Q: How does a binder grip a surface where greasy and aromatic side chains lie among charged ones? That is the problem at this site on DNA-directed RNA polymerase subunit H, and the binder is a nanobody.

The target sequence is: MRWKWLPYHEKLSMAQAKRELKALNIDIEELPLIKISDAVLIDMEERGVRIKVGDIIKISRNSKVAGEGYEYYRRVVL

The starting nanobody is: QVQLQESGGGLVQAGGSLRLSCAAAGRTSNLKTMGWFRQAPGKEREFVGTMNLNGGTTYYADSVKGRFIISRDNAKNTVYLQMNSLKPEDTAVYYCAATLFGSVEIEAFAYWGQGTQVTVSS

Predicted structure:
């Protein structure tokens, strides 16, 4: 990855995740995966965000970067 | 579900060229980006280049810019990587990848081929 900044990671409620993915015509089963042991998720739990298998994580860049493609979603797996 | 199959790898002398192909099958209509990553022995998989499938805009890693060209066929289900002026440091397993998102971050790519070996001899 060429970006120096770690992107912002946010756990979505399942209701919000389903709404956003439906608007994009994407099934939850099609998402790229993230292991629950991933260092980013461990850091989120240290900050008080409970994470479990099946959760949907939204990834975005918190910057002035314009244009499509700076948001994506990952599904938590073992 | 999308299946990706690379072809075209092999052994080539420094300064030579190869063209890799990646055929996509399955539910391909919602793919937004297809591209190429590579992994040399002992290194992490790295970005090579991508093509946005809506409009054909391409992006390349600095290390390959001007030498590698991504293109696609009329059906838009196959992308190619034309690799010119090859160097020994281009030796790697090359992977085709596809994503439903516009991001070029490796973590956004849900679909991967099995990889094809490219070996550049000095």
């Amino acid at each position: 990855m060429r970006w120096k900044w770690l992107p912002y990671h946010e756990k979505l409620s399942m209701a919000q995740a389903k709404r956003e993915l439906k608007a994009l015509n994407i099934d939850i089963e099609e998402l790229p995966l993230i292991k629950i042991s991933d260092a980013v998720l461990i850091d989120m739990e240290e900050r008080g965000v409970r994470i479990k298998v099946g959760d949907i994580i939204k990834i975005s860049r918190n910057s002035k970067v314009a244009g499509e493609g700076y948001e994506y979603y990952r599904r938590v797996v073992l | 579900q999308v299946q990706l199959q690379e072809s075209g790898g092999g052994l080539v002398q420094a300064g030579g060229s190869l063209r890799l192909s990646c055929a996509a099958a399955g539910r391909t209509s919602n793919l937004k980006t297809m591209g190429w990553f590579r992994q040399a022995p002992g290194k992490e998989r790295e970005f090579v280049g991508t093509m946005n499938l809506n409009g054909g805009t391409t992006y390349y890693a600095d290390s390959v810019k001007g030498r590698f060209i991504i293109s696609r066929d009329n059906a838009k289900n196959t992308v190619y990587l034309q690799m010119n002026s090859l160097k020994p440091e281009d030796t790697a397993v090359y992977y085709c990848a596809a994503t439903l998102f516009g991001s070029v971050e490796i973590e956004a790519f849900a679909y991967w081929g099995q990889g094809t070996q490219v070996t550049v001899s000095s």

A: It has to cover nonpolar surface while leaving charges with partners or water. The structures and effects on binding discussed here are inferred by computation, not observed. Numbering is sequential along each chain, with no antibody scheme.

The target offers nonpolar I26, L31 and P32 and the strand tyrosines Y70, Y72 and Y73, alongside acidic D27 and E30 and basic R61 and R74. The nanobody starts with most of its contacts in the CDR3 loop, while its CDR1 residue R27 pairs with target D27 and E30. All substitutions are in the binder, and each variant is compared with the parent, the best design so far.

Q: What does E105S+F109K+Y111H do?

A: In CDR3, E105 forms a salt bridge with target R61 and a hydrogen bond with Y72, while F109 and Y111 graze target P32 and E30, respectively. The combination is predicted to be very harmful. The nanobody docks differently, with S105 just reaching target P32, K109 against Y70 and Y72, and H111 brushing G69 and Y70. Losing the salt bridge may contribute, but its effect is not isolated.

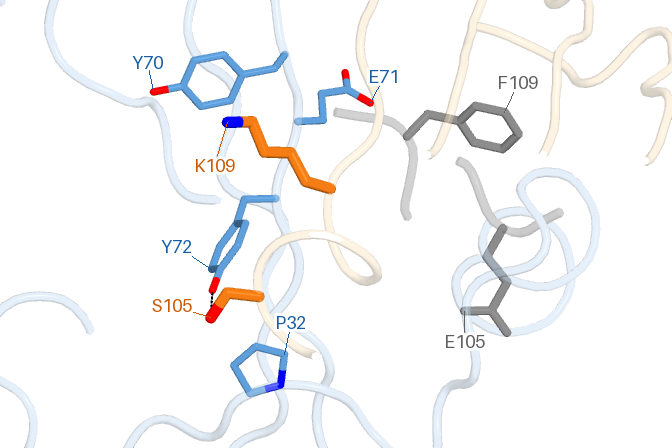
E105S+F109K near target P32, Y70 and Y72, with the old binder laid onto the new pose, old side chains gray, new ones orange and target residues blue. These views use one predicted model apiece and draw its polar contacts as dashes; only those that persist from model to model count as bonds in the text.

Q: And L100F+G102Y+E107L?

A: L100 rests on target I26 and E30, G102 skims G69, and E107 lies against Y72 and R74. This variant is predicted to be harmful. F100 and L107 keep the same partners, and Y102 only grazes target G69 and Y70. Elsewhere, binder R27 loses its salt bridge to D27, and S103 its contact with Y72. The added bulk may disturb the fit for little return.

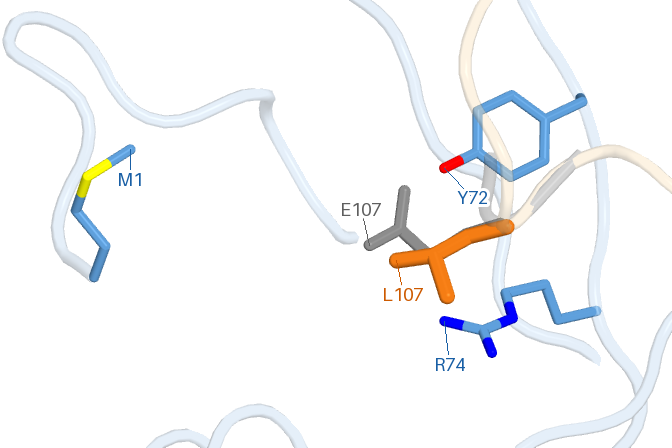
E107L beside target Y72 and R74.

Q: What about N30K+V104L?

A: N30, in CDR1, lightly touches target N25, and V104, in CDR3, has no stable contact. The pair is predicted to be helpful and becomes the parent. K30 hydrogen-bonds to the backbone of target N25 and forms salt bridges with D27 and E30, while L104 still lacks a steady partner. A positive charge reaching the acidic patch is the likeliest explanation, though neither substitution is tested alone.

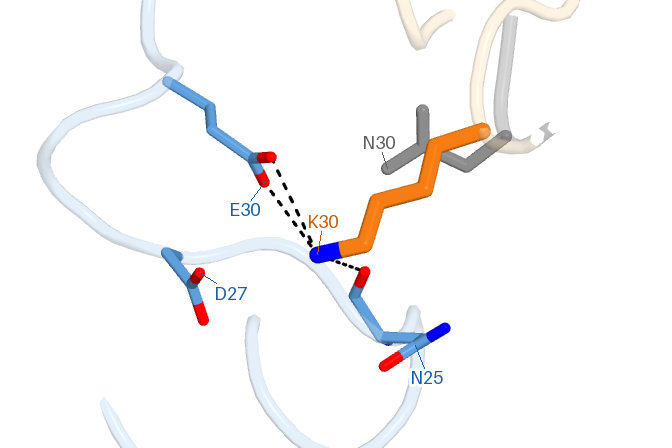
N30K with target N25, D27 and E30.

Q: How does L100A+F101Y+A108I fare?

A: L100 contacts target I26 and E30, F101 nestles among I26, L31, P32, Y72 and Y73, and A108 sits against Y72. Changing them together is predicted to be very harmful. No reliable pose emerges, so the new contacts are unknown. Lost leucine packing, a hydroxyl in a greasy patch or crowding at position 108 could each be responsible.

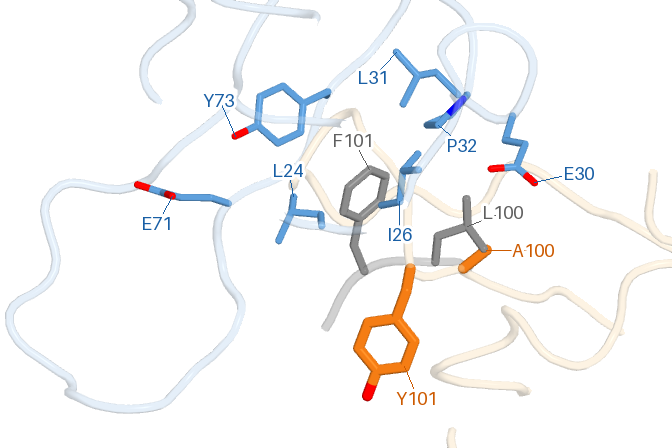
F101Y+L100A laid onto the earlier design's pose, near target I26, E30, L31, P32 and Y73.

Q: What happens with L100M+A108L+F109G?

A: L100 and A108 have those same contacts, and F109 brushes target P32. This too is predicted to be very harmful, and the nanobody cannot be placed with confidence. Leucine may be too large at position 108, and glycine may loosen the loop.

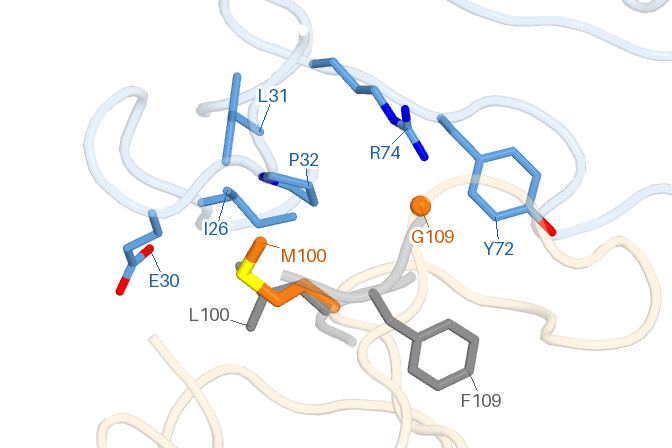
L100M+F109G with target I26, E30, P32 and Y72.

Q: And F101V+S103W+E105W?

A: F101 covers the nonpolar patch, S103 lies on target Y70 and Y72, and E105 bonds to R61 and Y72. The set is predicted to be severely harmful, leaving no trustworthy pose. It shrinks a central side chain, removes a charge and adds large rings beside the tyrosines, any of which might spoil the fit.

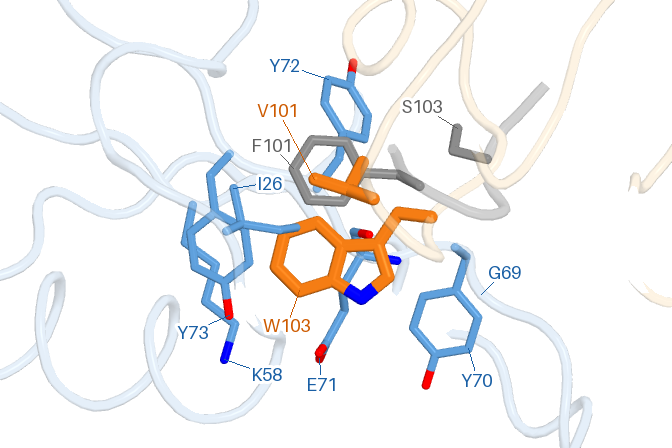
F101V+S103W laid onto the earlier design's pose, near target I26, Y70, Y72 and Y73.

Q: What does A108F do alone?

A: The methyl group of A108 meets target Y72. Replacing it is predicted to be very harmful. No dependable pose remains, and here a single substitution is responsible. The space against Y72 probably cannot hold a ring.

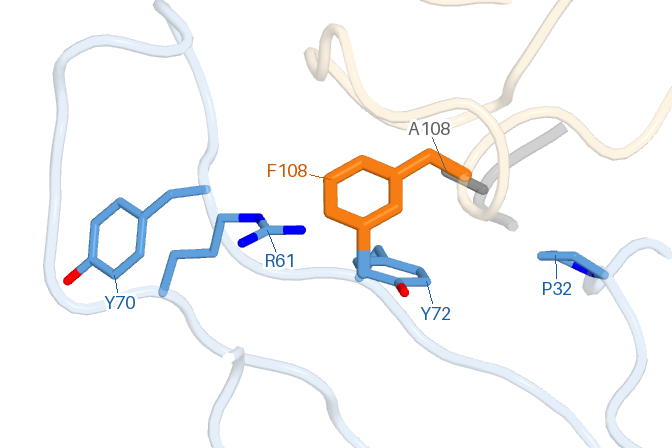
A108F with target P32, R61, Y70 and Y72.

Q: How about K30N+G102S+A108T?

A: K30 engages target N25, D27 and E30, G102 has no steady contact, and A108 touches Y72. This combination is predicted to be strongly harmful. N30 hydrogen-bonds to target N25 and E30 but makes no salt bridges, S102 grazes E68 and G69, and T108 stays on Y72. The hydrogen bond to Y72 passes from binder E105 to E107, and binder R27 gains contacts with N25 and E30. Lost charge and a branched side chain at 108 are both plausible causes.

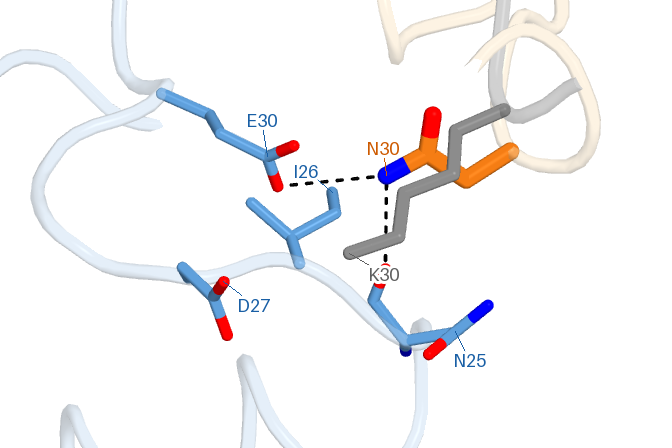
K30N beside target N25, D27 and E30.

Q: What of S103H+E105Q+A108V?

A: All three original residues touch target Y72, with S103 also on Y70 and E105 paired with R61. The variant is predicted to be very harmful, and its placement is uncertain. Glutamine cannot make the salt bridge, and histidine and valine may crowd the tyrosines.

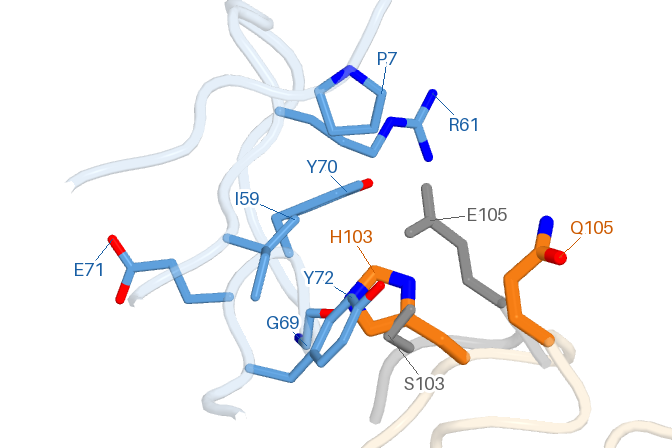
S103H+E105Q with target R61, Y70 and Y72.

Q: And F109P?

A: F109 makes only glancing contact with target P32. Proline there is predicted to be very harmful, with no credible pose. So faint a contact does not explain this. Proline restricts the backbone and removes the aromatic ring, so the shape of CDR3 may be what suffers.

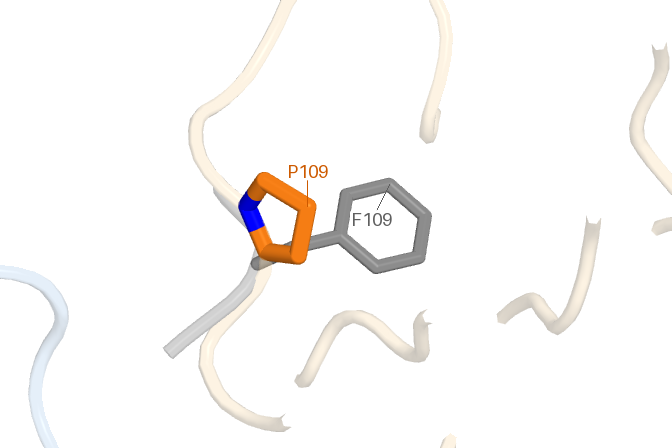
F109P, with no target residue close enough to be drawn.

Q: What does S103A do?

A: S103 lies against target Y70 and Y72. Alanine is predicted to be harmless, with essentially no change, and the parent stays as it is. A103 touches both tyrosines too, suggesting that the serine hydroxyl adds little.

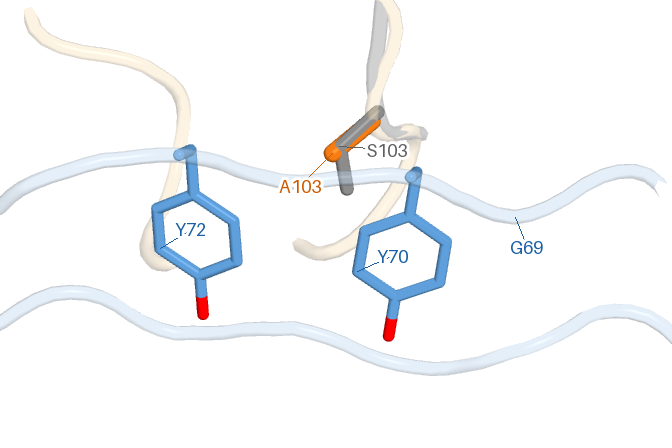
S103A beside target G69, Y70 and Y72.

Q: And G102R?

A: G102 has no lasting contact in the parent. Arginine is predicted to be helpful and is carried forward. R102 lies against target Y70 and hydrogen-bonds to it, while binder L104 gains contact with G67. The long side chain appears to extend the interface to surface that glycine cannot reach.

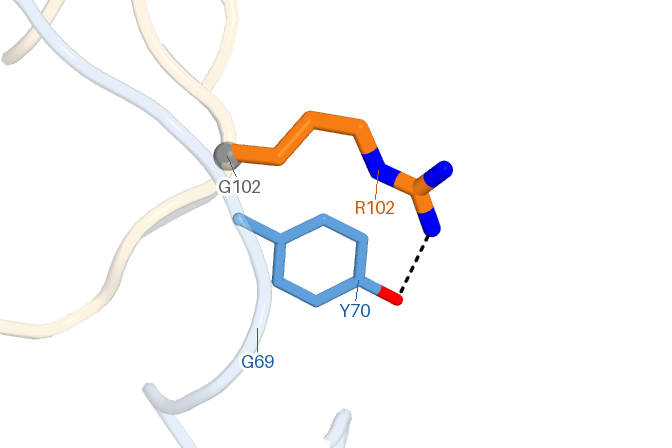
G102R with target G69 and Y70.

Q: How does T99S+S103A+E105D compare?

A: T99 has no steady contact, S103 meets target Y70 and Y72, and E105 pairs with R61 and rests on Y72. Together the substitutions are predicted to be helpful, giving a new parent. D105 keeps the salt bridge, fits against R61, Y70 and Y72, and hydrogen-bonds to both tyrosines. A103 retains its predecessor's contacts, and S99 gains none. Binder R102 shifts from Y70 to the backbone of G69, and L104 from G67 to Y70. The shorter acid probably fits more snugly, although no variant isolates it.

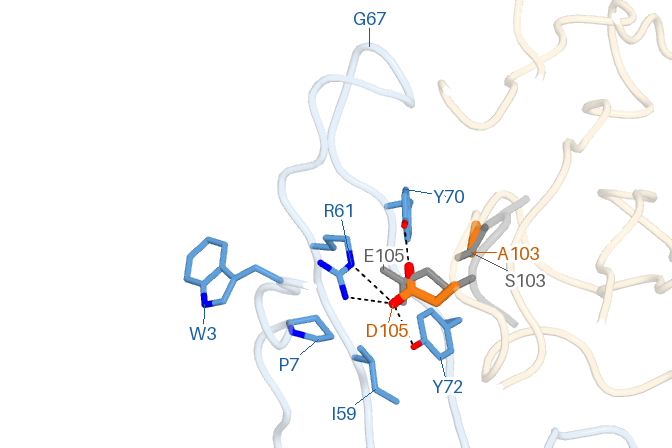
E105D+S103A with target R61, Y70 and Y72.

Q: What about I106A?

A: I106 sits in CDR3 without a stable target contact. Trimming it is predicted to be harmless but brings no gain, so it is not kept. A106 has no steady partner either, which suggests this side chain matters little to the interface.

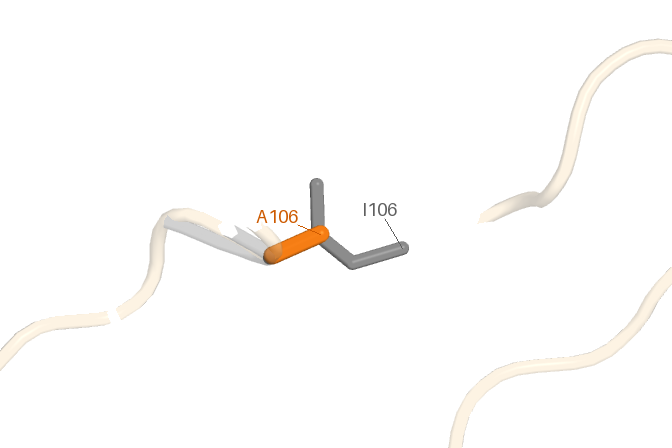
I106A, with no target residue near enough to be drawn.

Q: And Y111F?

A: Y111 just brushes target E30. The substitution is predicted to be neutral, and the parent is retained. F111 makes the same faint contact, so the hydroxyl seems dispensable.

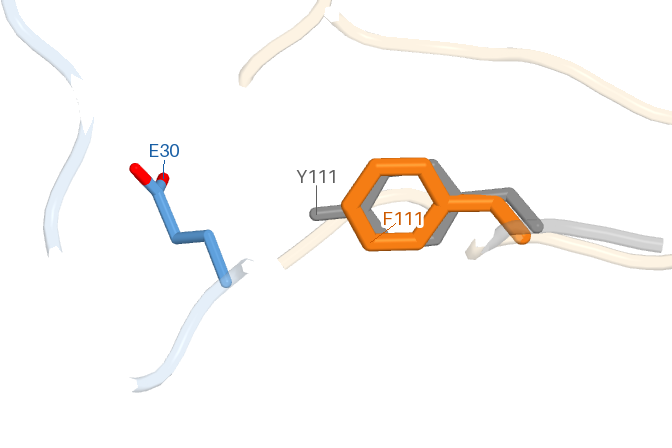
Y111F beside target E30.

Q: What does A108V do by itself?

A: A108 still sits against target Y72. Valine is predicted to be very harmful. V108 also touches Y72, but binder R102 loses its hydrogen bond to G69, and L104 and D105 no longer lie snugly on Y70. Even modest extra bulk seems to lever the neighbouring part of CDR3 out of place.

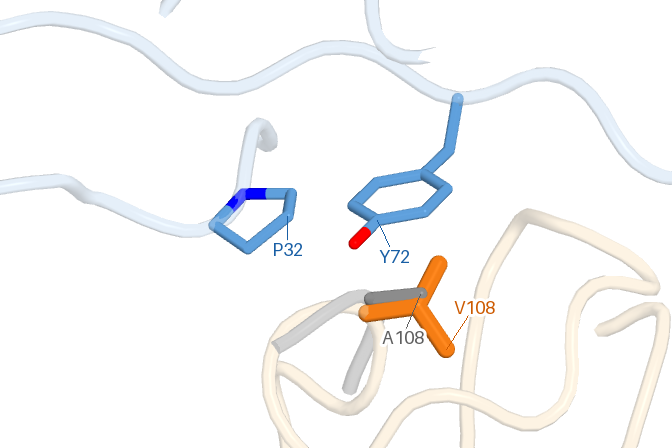
A108V with target P32 and Y72.

Q: How about R102W+E107Y+A110L?

A: In this parent, R102 forms a salt bridge with target E68 and a hydrogen bond with the G69 backbone. E107 lies on Y72 and R74, and A110 on P32. The variant is predicted to be harmful. W102 makes only a hydrogen bond to target E68, Y107 keeps the same partners, and L110 meets E30 instead of P32. Binder D105 also loses packing against R61. The missing positive charge and the lost P32 contact may both matter.

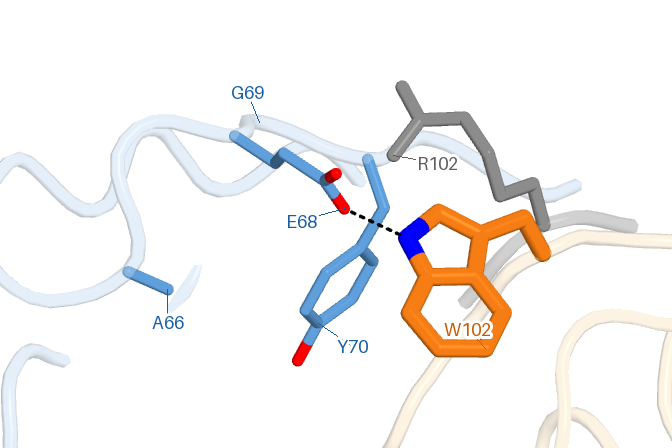
R102W near target E68, G69 and Y70.

Q: And K30N+D105E+A110N?

A: K30 bonds to target N25 and E30, D105 engages R61, Y70 and Y72, and A110 rests on P32. This set is predicted to be very harmful. N30 keeps the backbone hydrogen bond to N25 but loses the salt bridge. E105 still pairs with R61, without hydrogen bonds to the tyrosines, and binder R102 and L104 lose their hold on G69 and Y70. N110 stays on P32 and adds a bond to the E30 backbone, and binder R27 regains salt bridges with D27 and E30. Those gains apparently cannot offset the losses.

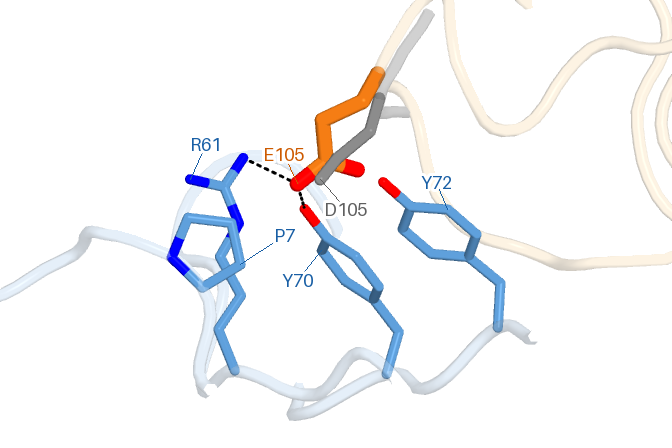
D105E with target R61, Y70 and Y72.

Q: Which design comes out best overall?

A: It carries N30K+T99S+G102R+S103A+V104L+E105D and is predicted to be far better than the start. Its interface is modelled with confidence, and also includes binder Y59, in CDR2, against target V65 and A66, and L104 against V65 and Y70.

Its sequence is: QVQLQESGGGLVQAGGSLRLSCAAAGRTSKLKTMGWFRQAPGKEREFVGTMNLNGGTTYYADSVKGRFIISRDNAKNTVYLQMNSLKPEDTAVYYCAASLFRALDIEAFAYWGQGTQVTVSS

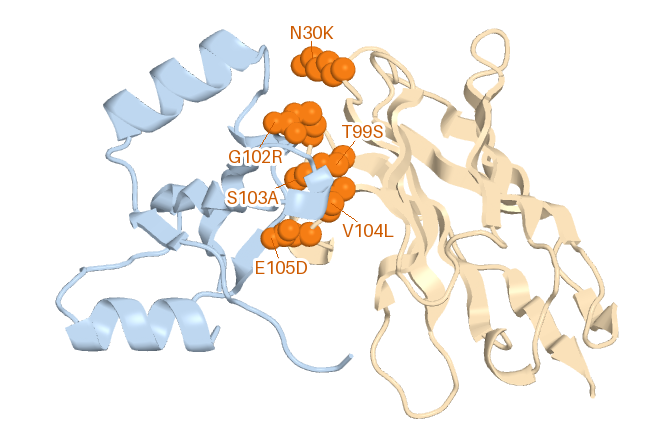
The whole final complex, with the target pale blue, the binder pale orange and side chains that differ from the start as orange spheres.

Q: What does this target want from a binder?

A: The predictions favor a nonpolar centre, with binder L100 and F101 covering the patch around target I26, although neither is changed alone. Around it they favor complementary charges: lysine at binder position 30 for target E30, arginine at 102 near E68 and G69, and aspartate at 105 among R61, Y70 and Y72. Of these, only the arginine's benefit is isolated.

Small side chains suit the surface of target Y72, with alanine or serine at 103 and, above all, alanine at 108, where every variant with a larger residue fares far worse. Alanine at 106 and phenylalanine at 111 are tolerated. The predictions argue against bulk at 108, against proline at 109 despite that position's slight contact, and, less directly, against removing the charges at 30, 102 and 105.